# A nanobody against a Paracoccus BrnT toxin

A tryptophan on a loop, together with two phenylalanines, gives this site on a BrnT family toxin from an unclassified Paracoccus an aromatic patch. The site also takes in a hydrophobic strand and the end of the chain. The binder is a 125-residue nanobody. All structures and effects described here are computed predictions, judged at the interface, and none is measured.

Target sequence: MVFGDQVFEDDNHLIIPSIREIDGEERFKVVGIVGEKLFTGVFVWRGERPRFISVRRSNKGEEKAYRTAC

Starting nanobody: DVQLVESGGGLVQPGGSLRLSCAASGRTSSIVSSGWFRQAPGKAREFVVAISLVGITYDAVSLEGRFTISRDNAKNTVYLQINSLRPEDTAVYYCASAKVFSPRLVSLPESYQYWGQGTLVTVSS

Predicted complex (target, then binder):
């Protein structure tokens, strides 16, 4: 199991806002490598720490964003 | 749709300290990083320090840790503490904010979408 905090450990991680707003809270994505695979954590930010909604393998759009941020 | 206003600049003596503020207003909820840049007369804009949404800070190694960023989320305000001021720190200091963050982008002015008008810091003796 990959925990969201592990995604932030990638020194090249990417943080972007999420385009979806489900419960009136702004959502964010963190995209980063854990092990040898790219993961996306979807989280909300409440000022002190992220609250993760999901952690999953990155989709093609997220991979493209991660690669082009270099 | 985001406005940034710097304050706190002024004339200081070498060895002194100064705290700059950057107040954000408007649609700030999508901001994922904030940073400080500076521009001395006749020079390119230079990265100073930044902080990500989740609180990780990044600073320019050449500035030897004399510049510290912090923020107060309740006030939508970011601060720059400048210690051990030197005459070469004389510059206009700009606050910037970004909607996309990566450590690889942090020092690039073009990765920031919102900028303040700047506040002048003059260090003289």
């Amino acid at each position: 199991m990959v925990f969201g905090d592990q995604v932030f450990e990638d020194d090249n991680h990417l943080i972007i806002p999420s385009i979806r707003e489900i419960d009136g809270e702004e959502r964010f994505k963190v995209v980063g490598i854990v092990g040898e695979k790219l993961f996306t954590g979807v989280f909300v930010w409440r000022g002190e720490r992220p609250r993760f909604i999901s952690v999953r393998r990155s989709n093609k759009g997220e991979e493209k964003a991660y690669r082009t941020a270099c | 749709d985001v406005q940034l206003v710097e304050s706190g600049g002024g004339l200081v003596q070498p060895g002194g300290s100064l705290r700059l503020s950057c107040a954000a207003s408007g649609r700030t909820s999508s901001i994922v990083s904030s940073g400080w840049f500076r521009q001395a007369p006749g020079k390119a804009r230079e990265f100073v320090v930044a902080i990500s949404l989740v609180g990780i800070t990044y600073d320019a190694v050449s500035l030897e840790g004399r510049f510290t960023i912090s923020r107060d989320n309740a006030k939508n305000t970011v601060y720059l503490q400048i210690n051990s001021l030197r005459p070469e720190d004389t510059a206009v200091y700009y606050c910037a904010s970004a909607k996309v963050f990566s450590p690889r982008l942090v020092s690039l002015p073009e990765s920031y979408q919102y900028w303040g008008q700047g506040t002048l810091v003059t260090v003289s003796s």

Numbering is sequential along each chain, without an antibody scheme. Each mutant is built on the current lead and compared with it.

## The aromatic patch and the chain end

Leu53Phe+Arg104Leu is predicted to be strongly deleterious. In the starting nanobody, Leu53 of CDR2 rests on the target's Phe28, Phe43 and Trp45, while Arg104 of CDR3 lies against its Asn12 and Cys70. The mutant cannot be placed reliably. Crowding by the new ring or loss of the charge could be responsible.

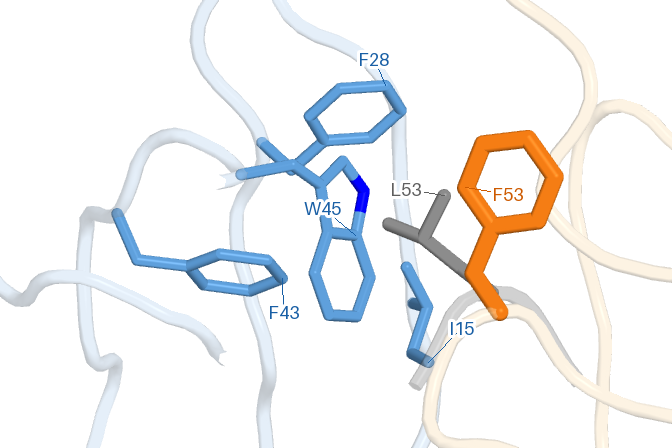
Leu53Phe near target Phe28, Phe43 and Trp45, with the old side chain gray, the new one orange and target residues blue. Only one of the repeated predictions is pictured each time, with dashes for its possible hydrogen bonds; a bond that most other predictions lack is treated as absent in the text.

With Arg104Tyr alone, predicted affinity falls sharply. No dependable pose remains, so this position matters by itself. A stiff, neutral ring seems a poor substitute for a flexible cation beside the target's Asn12 and Cys70.

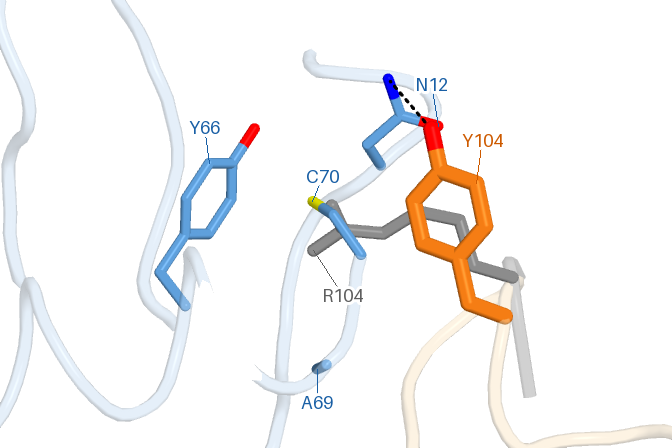
Arg104Tyr near target Asn12, Tyr66, Ala69 and Cys70.

Val54Asp brings a steep fall in predicted affinity. Val54 of CDR2 sits against the target's Phe8, Phe43 and Trp45, and the mutant has no convincing placement. A carboxylate among these rings would probably shed its water without finding a polar partner.

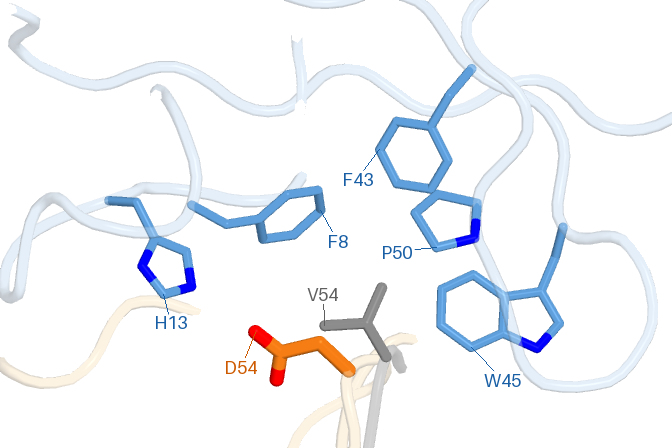
Val54Asp near target Phe8, Phe43 and Trp45.

## The strand and the loops around it

Predicted affinity rises with Lys99Asn+Pro103Leu, which becomes the current lead. In CDR3, residue 99 only grazes the target's Ile15, Ile16 and Pro17 either way, and Leu103 loosens the hold Pro103 had on its Asp11, Asn12 and His13. The binder's Arg104 gains a hydrogen bond to the backbone of target Thr68, while Ser29 and Ser102 lose theirs to target Glu26 and His13. Removing the proline may let the loop resettle, but neither swap is tested alone.

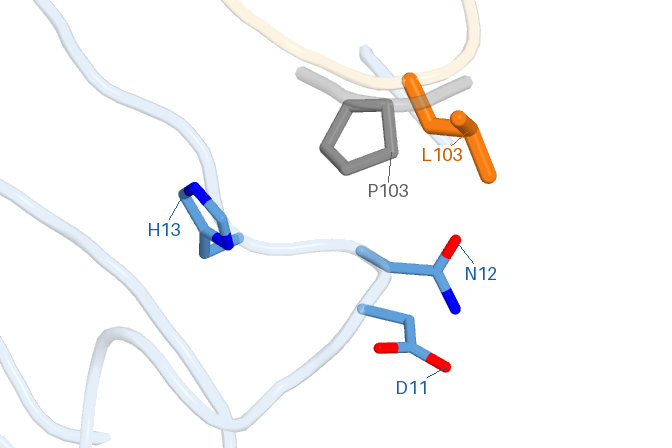
Pro103Leu near target Asp11, Asn12 and His13.

Val32Met+Val54Ile is predicted to be severely deleterious. In the current lead, Val32 of CDR1 touches the target's Ile15 and Phe28, and Val54 meets its Phe8 and Trp45. Both swaps add hydrophobic bulk, and the pose becomes uncertain, so greasiness alone is evidently not enough.

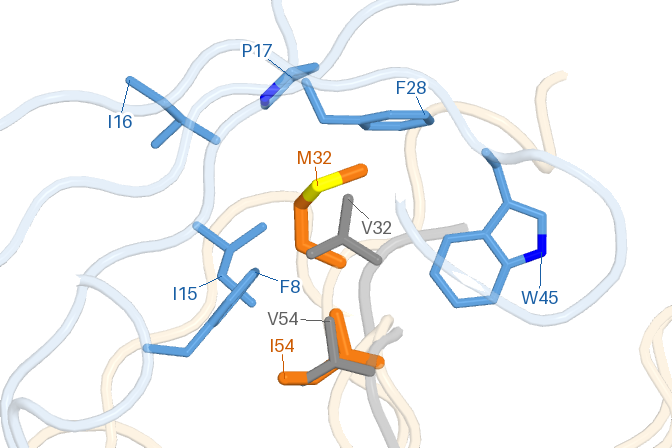
Val32Met+Val54Ile near target Phe8, Ile15, Phe28 and Trp45.

Ser30Lys+Val54Ile is predicted to be neutral, and the lead stays. Ile54 keeps valine's contacts with target Phe8 and Trp45, which suggests that methionine was the trouble in the previous mutant. In CDR1, Ser30 hardly reaches the target, whereas Lys30 lies on its Pro17 and forms a salt bridge with its Glu26. The binder's Ser29 regains a hydrogen bond to that glutamate, but its Arg27 loses a salt bridge there, so the gains may largely be an exchange.

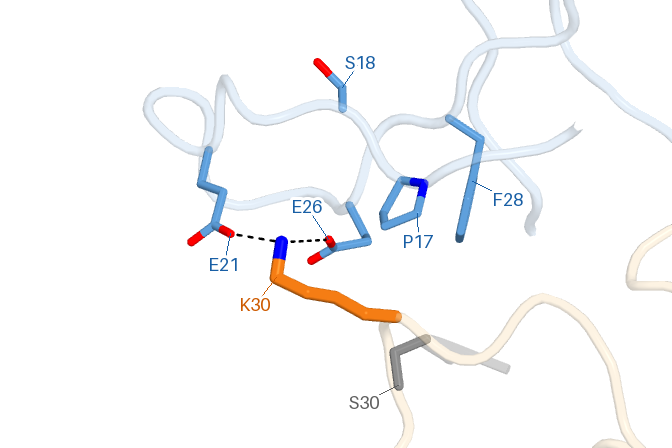
Ser30Lys near target Pro17, Glu26 and Phe28.

## CDR3 from His13 to Cys70

Predicted affinity falls heavily with Ser102Thr+Arg104Phe, and no trustworthy pose is found. The binder's Ser102 only brushes target His13, Leu14 and Ala69, while Arg104 bonds to the Thr68 backbone and lies along Ala69 and Cys70. A phenyl ring cannot donate that hydrogen bond. The result echoes tyrosine at 104, though the threonine may contribute.

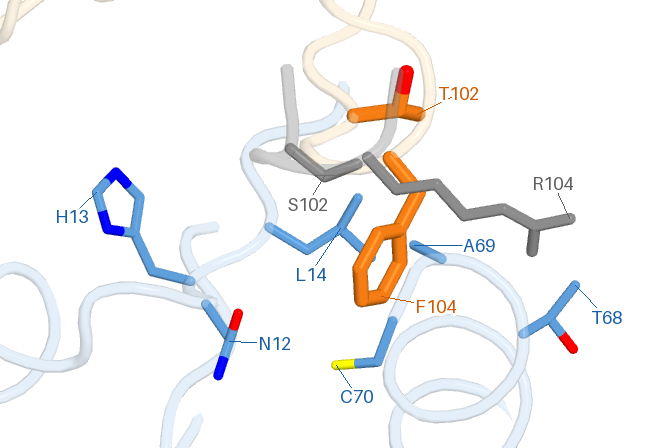
Ser102Thr+Arg104Phe laid onto the earlier design's pose, near target His13, Leu14, Thr68, Ala69 and Cys70.

Arg104Ser is predicted to be deleterious, though less so than the aromatic replacements. Serine still touches the target's Cys70 and bonds to the Ala69 backbone in place of Thr68, but no longer packs against Ala69. A small polar group appears to do part of arginine's job, without its reach or charge.

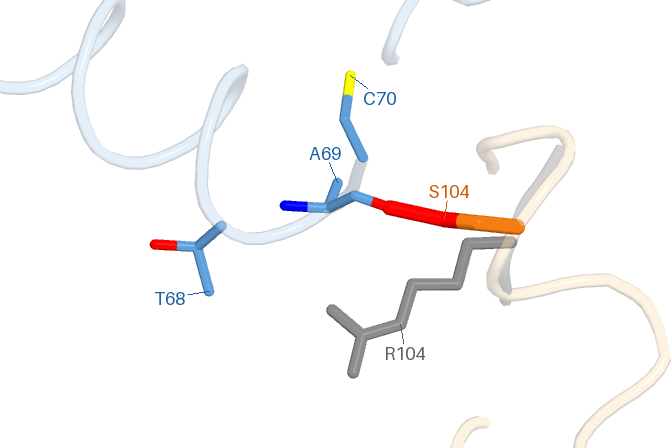
Arg104Ser near target Thr68, Ala69 and Cys70.

For Phe101Met, the fall in predicted affinity is large. The binder's Phe101 lies on target His13 and Ile15, and its backbone hydrogen bonds to that of Ile15. Methionine could make the same backbone bond, yet the mutant has no reliable placement. The flat ring probably helps hold this stretch against the strand.

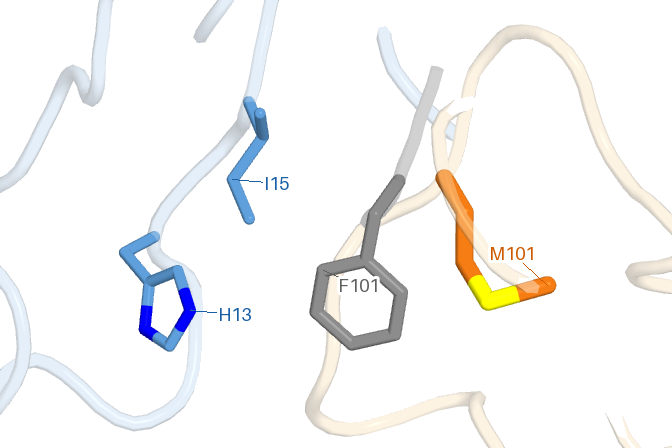
Phe101Met near target His13 and Ile15.

Ser29Gly+Ser102Tyr is also predicted to be strongly deleterious. Both binder serines make only glancing contact, Ser29 with target Glu26 and Phe28, and Ser102 with His13, Leu14 and Ala69. Tyrosine may not fit there, or glycine may slacken CDR1. With the pose unresolved, the two cannot be separated.

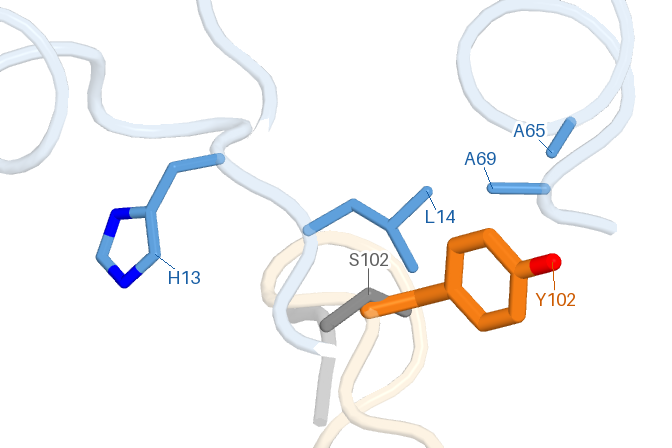
Ser102Tyr near target His13, Leu14 and Ala69.

## The strand surface and the helix end

With Val32Ile, predicted affinity rises, and this mutant takes over as the current lead. Isoleucine keeps valine's contacts with target Ile15 and Phe28 and extends to Ile16 and Pro17. The binder's framework Asn73 also gains a hydrogen bond to the backbone of target Gly47. The extra carbon seems to fill space while keeping the branched shape that methionine lacks.

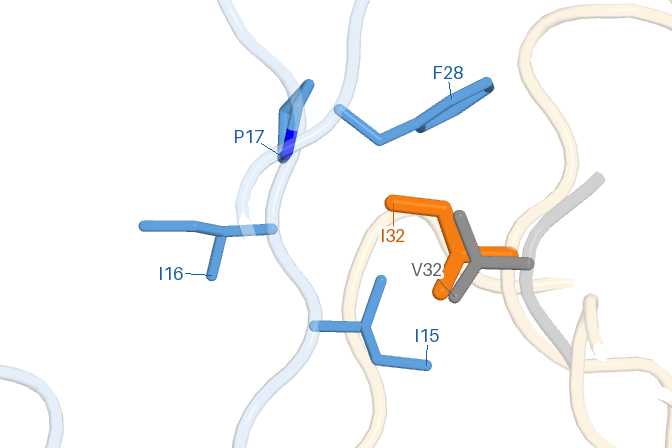
Val32Ile near target Ile15, Ile16, Pro17 and Phe28.

Arg104Val makes predicted affinity fall steeply. Arginine lies against target Ala69 and Cys70 in the current lead, whereas valine reaches only Cys70, and the binder's Asn73 loses its new bond. Size alone is an unlikely explanation, since the smaller serine cost less in an earlier lead.

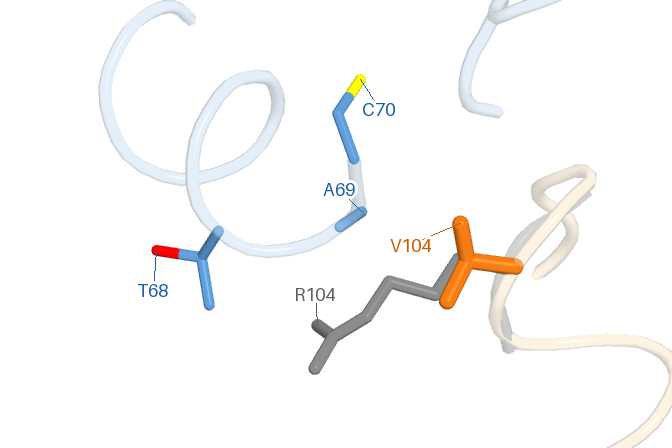
Arg104Val near target Thr68, Ala69 and Cys70.

Arg104Leu, this time alone, is predicted to be strongly deleterious. The Asn73 bond goes again, but leucine keeps the packing on both target Ala69 and Cys70. The likely missing ingredient is arginine's polar, charged tip, which suits the exposed backbone carbonyls at a helix end.

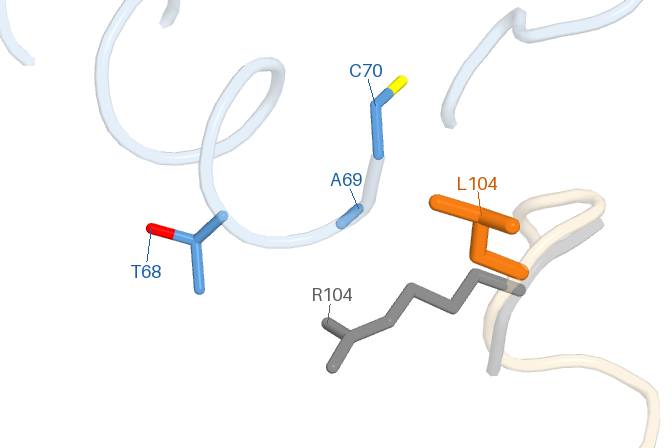
Arg104Leu near target Thr68, Ala69 and Cys70.

## The rim and the flanking contacts

Tyr58Lys+Ser111Thr is predicted to be beneficial and becomes the current lead. Tyr58 of CDR2 just skims target His13, and Lys58 makes no lasting contact, nor does either residue at 111 in CDR3. The binder's Leu105 picks up target Ala69 as Arg104 lets go of it, and the Asn73 bond disappears. These contacts do not explain the gain.

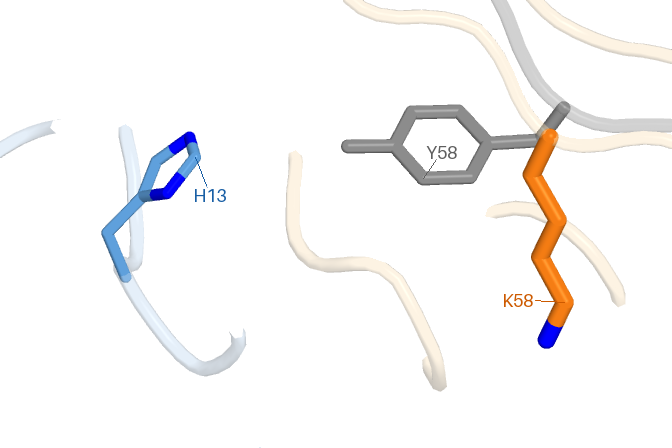
Tyr58Lys near target His13.

Predicted affinity falls with Leu105Tyr. Both side chains rest on target Ala69, and the binder's Val100 and Arg104 gain packing on target Ile16 and Ala69, respectively. However, its Ile32 loses Ile16 and Pro17, and its Leu53 loses Phe28. The larger ring may tilt the nanobody away from better hydrophobic contacts.

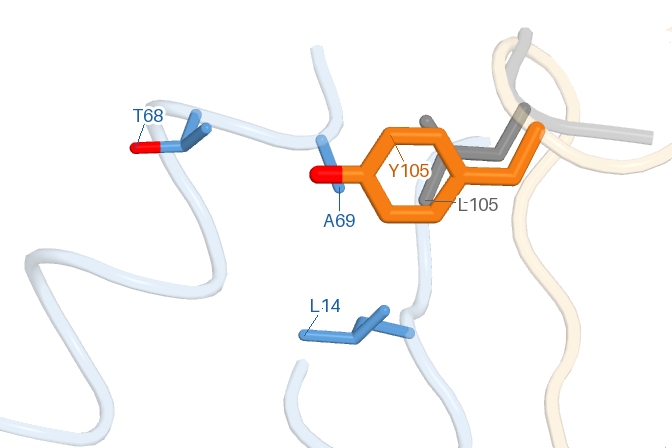
Leu105Tyr near target Leu14, Thr68 and Ala69.

Ile32Val+Val100Asp is predicted to be deleterious. Returning to valine gives up target Ile16 and Pro17, and the binder's Val54 loses target Phe43. In CDR3, Asp100 presses on Ile16, where Val100 only grazed the strand. Undoing a favorable swap probably accounts for some of the loss, and a charge against a hydrophobic residue may add to it.

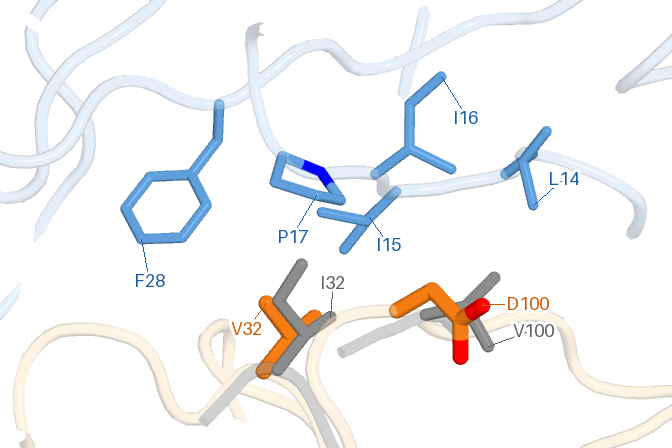
Ile32Val+Val100Asp near target Ile15, Ile16, Pro17 and Phe28.

With Ser30Arg+Ser102Asp, predicted affinity falls a long way, and the pose is no longer dependable. The binder's Ser30 is only loosely near target Glu26, but Ser102 now hydrogen bonds to the backbone of target Ala69. Aspartate would be a poor partner for a backbone carbonyl. It is the likelier cause, since lysine at 30 was tolerated in an earlier pair, but it is not tested alone.

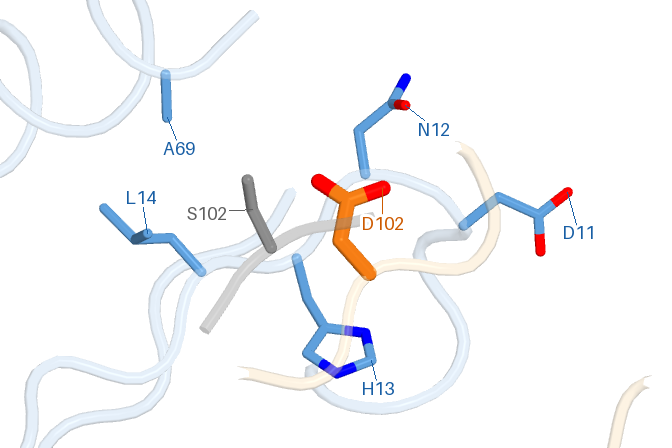
Ser102Asp near target Asp11, His13, Leu14 and Ala69.

## The interface as a whole

The best design carries Val32Ile+Tyr58Lys+Lys99Asn+Pro103Leu+Ser111Thr. Its predicted affinity is far above that of the starting nanobody, and its interface is modelled with confidence.

Final nanobody: DVQLVESGGGLVQPGGSLRLSCAASGRTSSIISSGWFRQAPGKAREFVVAISLVGITKDAVSLEGRFTISRDNAKNTVYLQINSLRPEDTAVYYCASANVFSLRLVSLPETYQYWGQGTLVTVSS

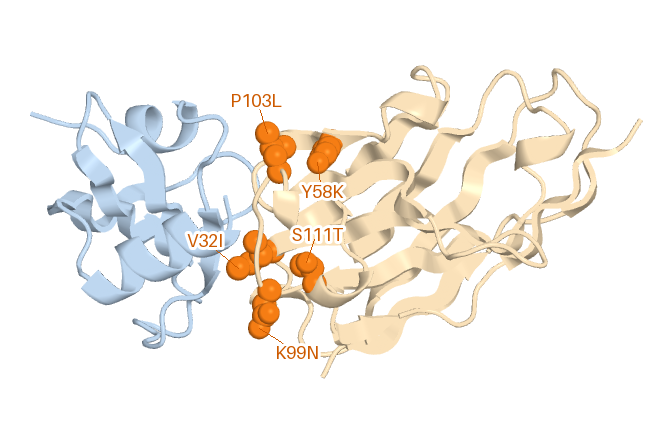
The final complex, with the target pale blue, the binder pale orange and side chains that differ from the start as orange spheres.

The predictions favor branched hydrophobic side chains on the target's aromatic patch and strand. That means leucine at binder position 53 against Phe28, Phe43 and Trp45, valine or perhaps isoleucine at 54 against Phe8 and Trp45, and isoleucine at 32 spanning Ile15 to Pro17 and Phe28. They also favor phenylalanine at 101, lying on target His13 and Ile15 and pairing with the strand's backbone.

Toward the target's chain end, the preference turns polar. The binder's Arg104 bonds to the Thr68 backbone and its Ser102 to the Ala69 backbone, with Leu105 packed alongside. At the rim, binder Ser29 bonds to target Glu26, where an added lysine brings no clear predicted benefit.

The predictions argue against aspartate at 54, methionine at 101, tyrosine at 105 and every tested replacement of Arg104, especially the hydrophobic and aromatic ones. Methionine at 32 and larger or acidic residues at 102 also look unfavorable, though that evidence comes only from paired swaps.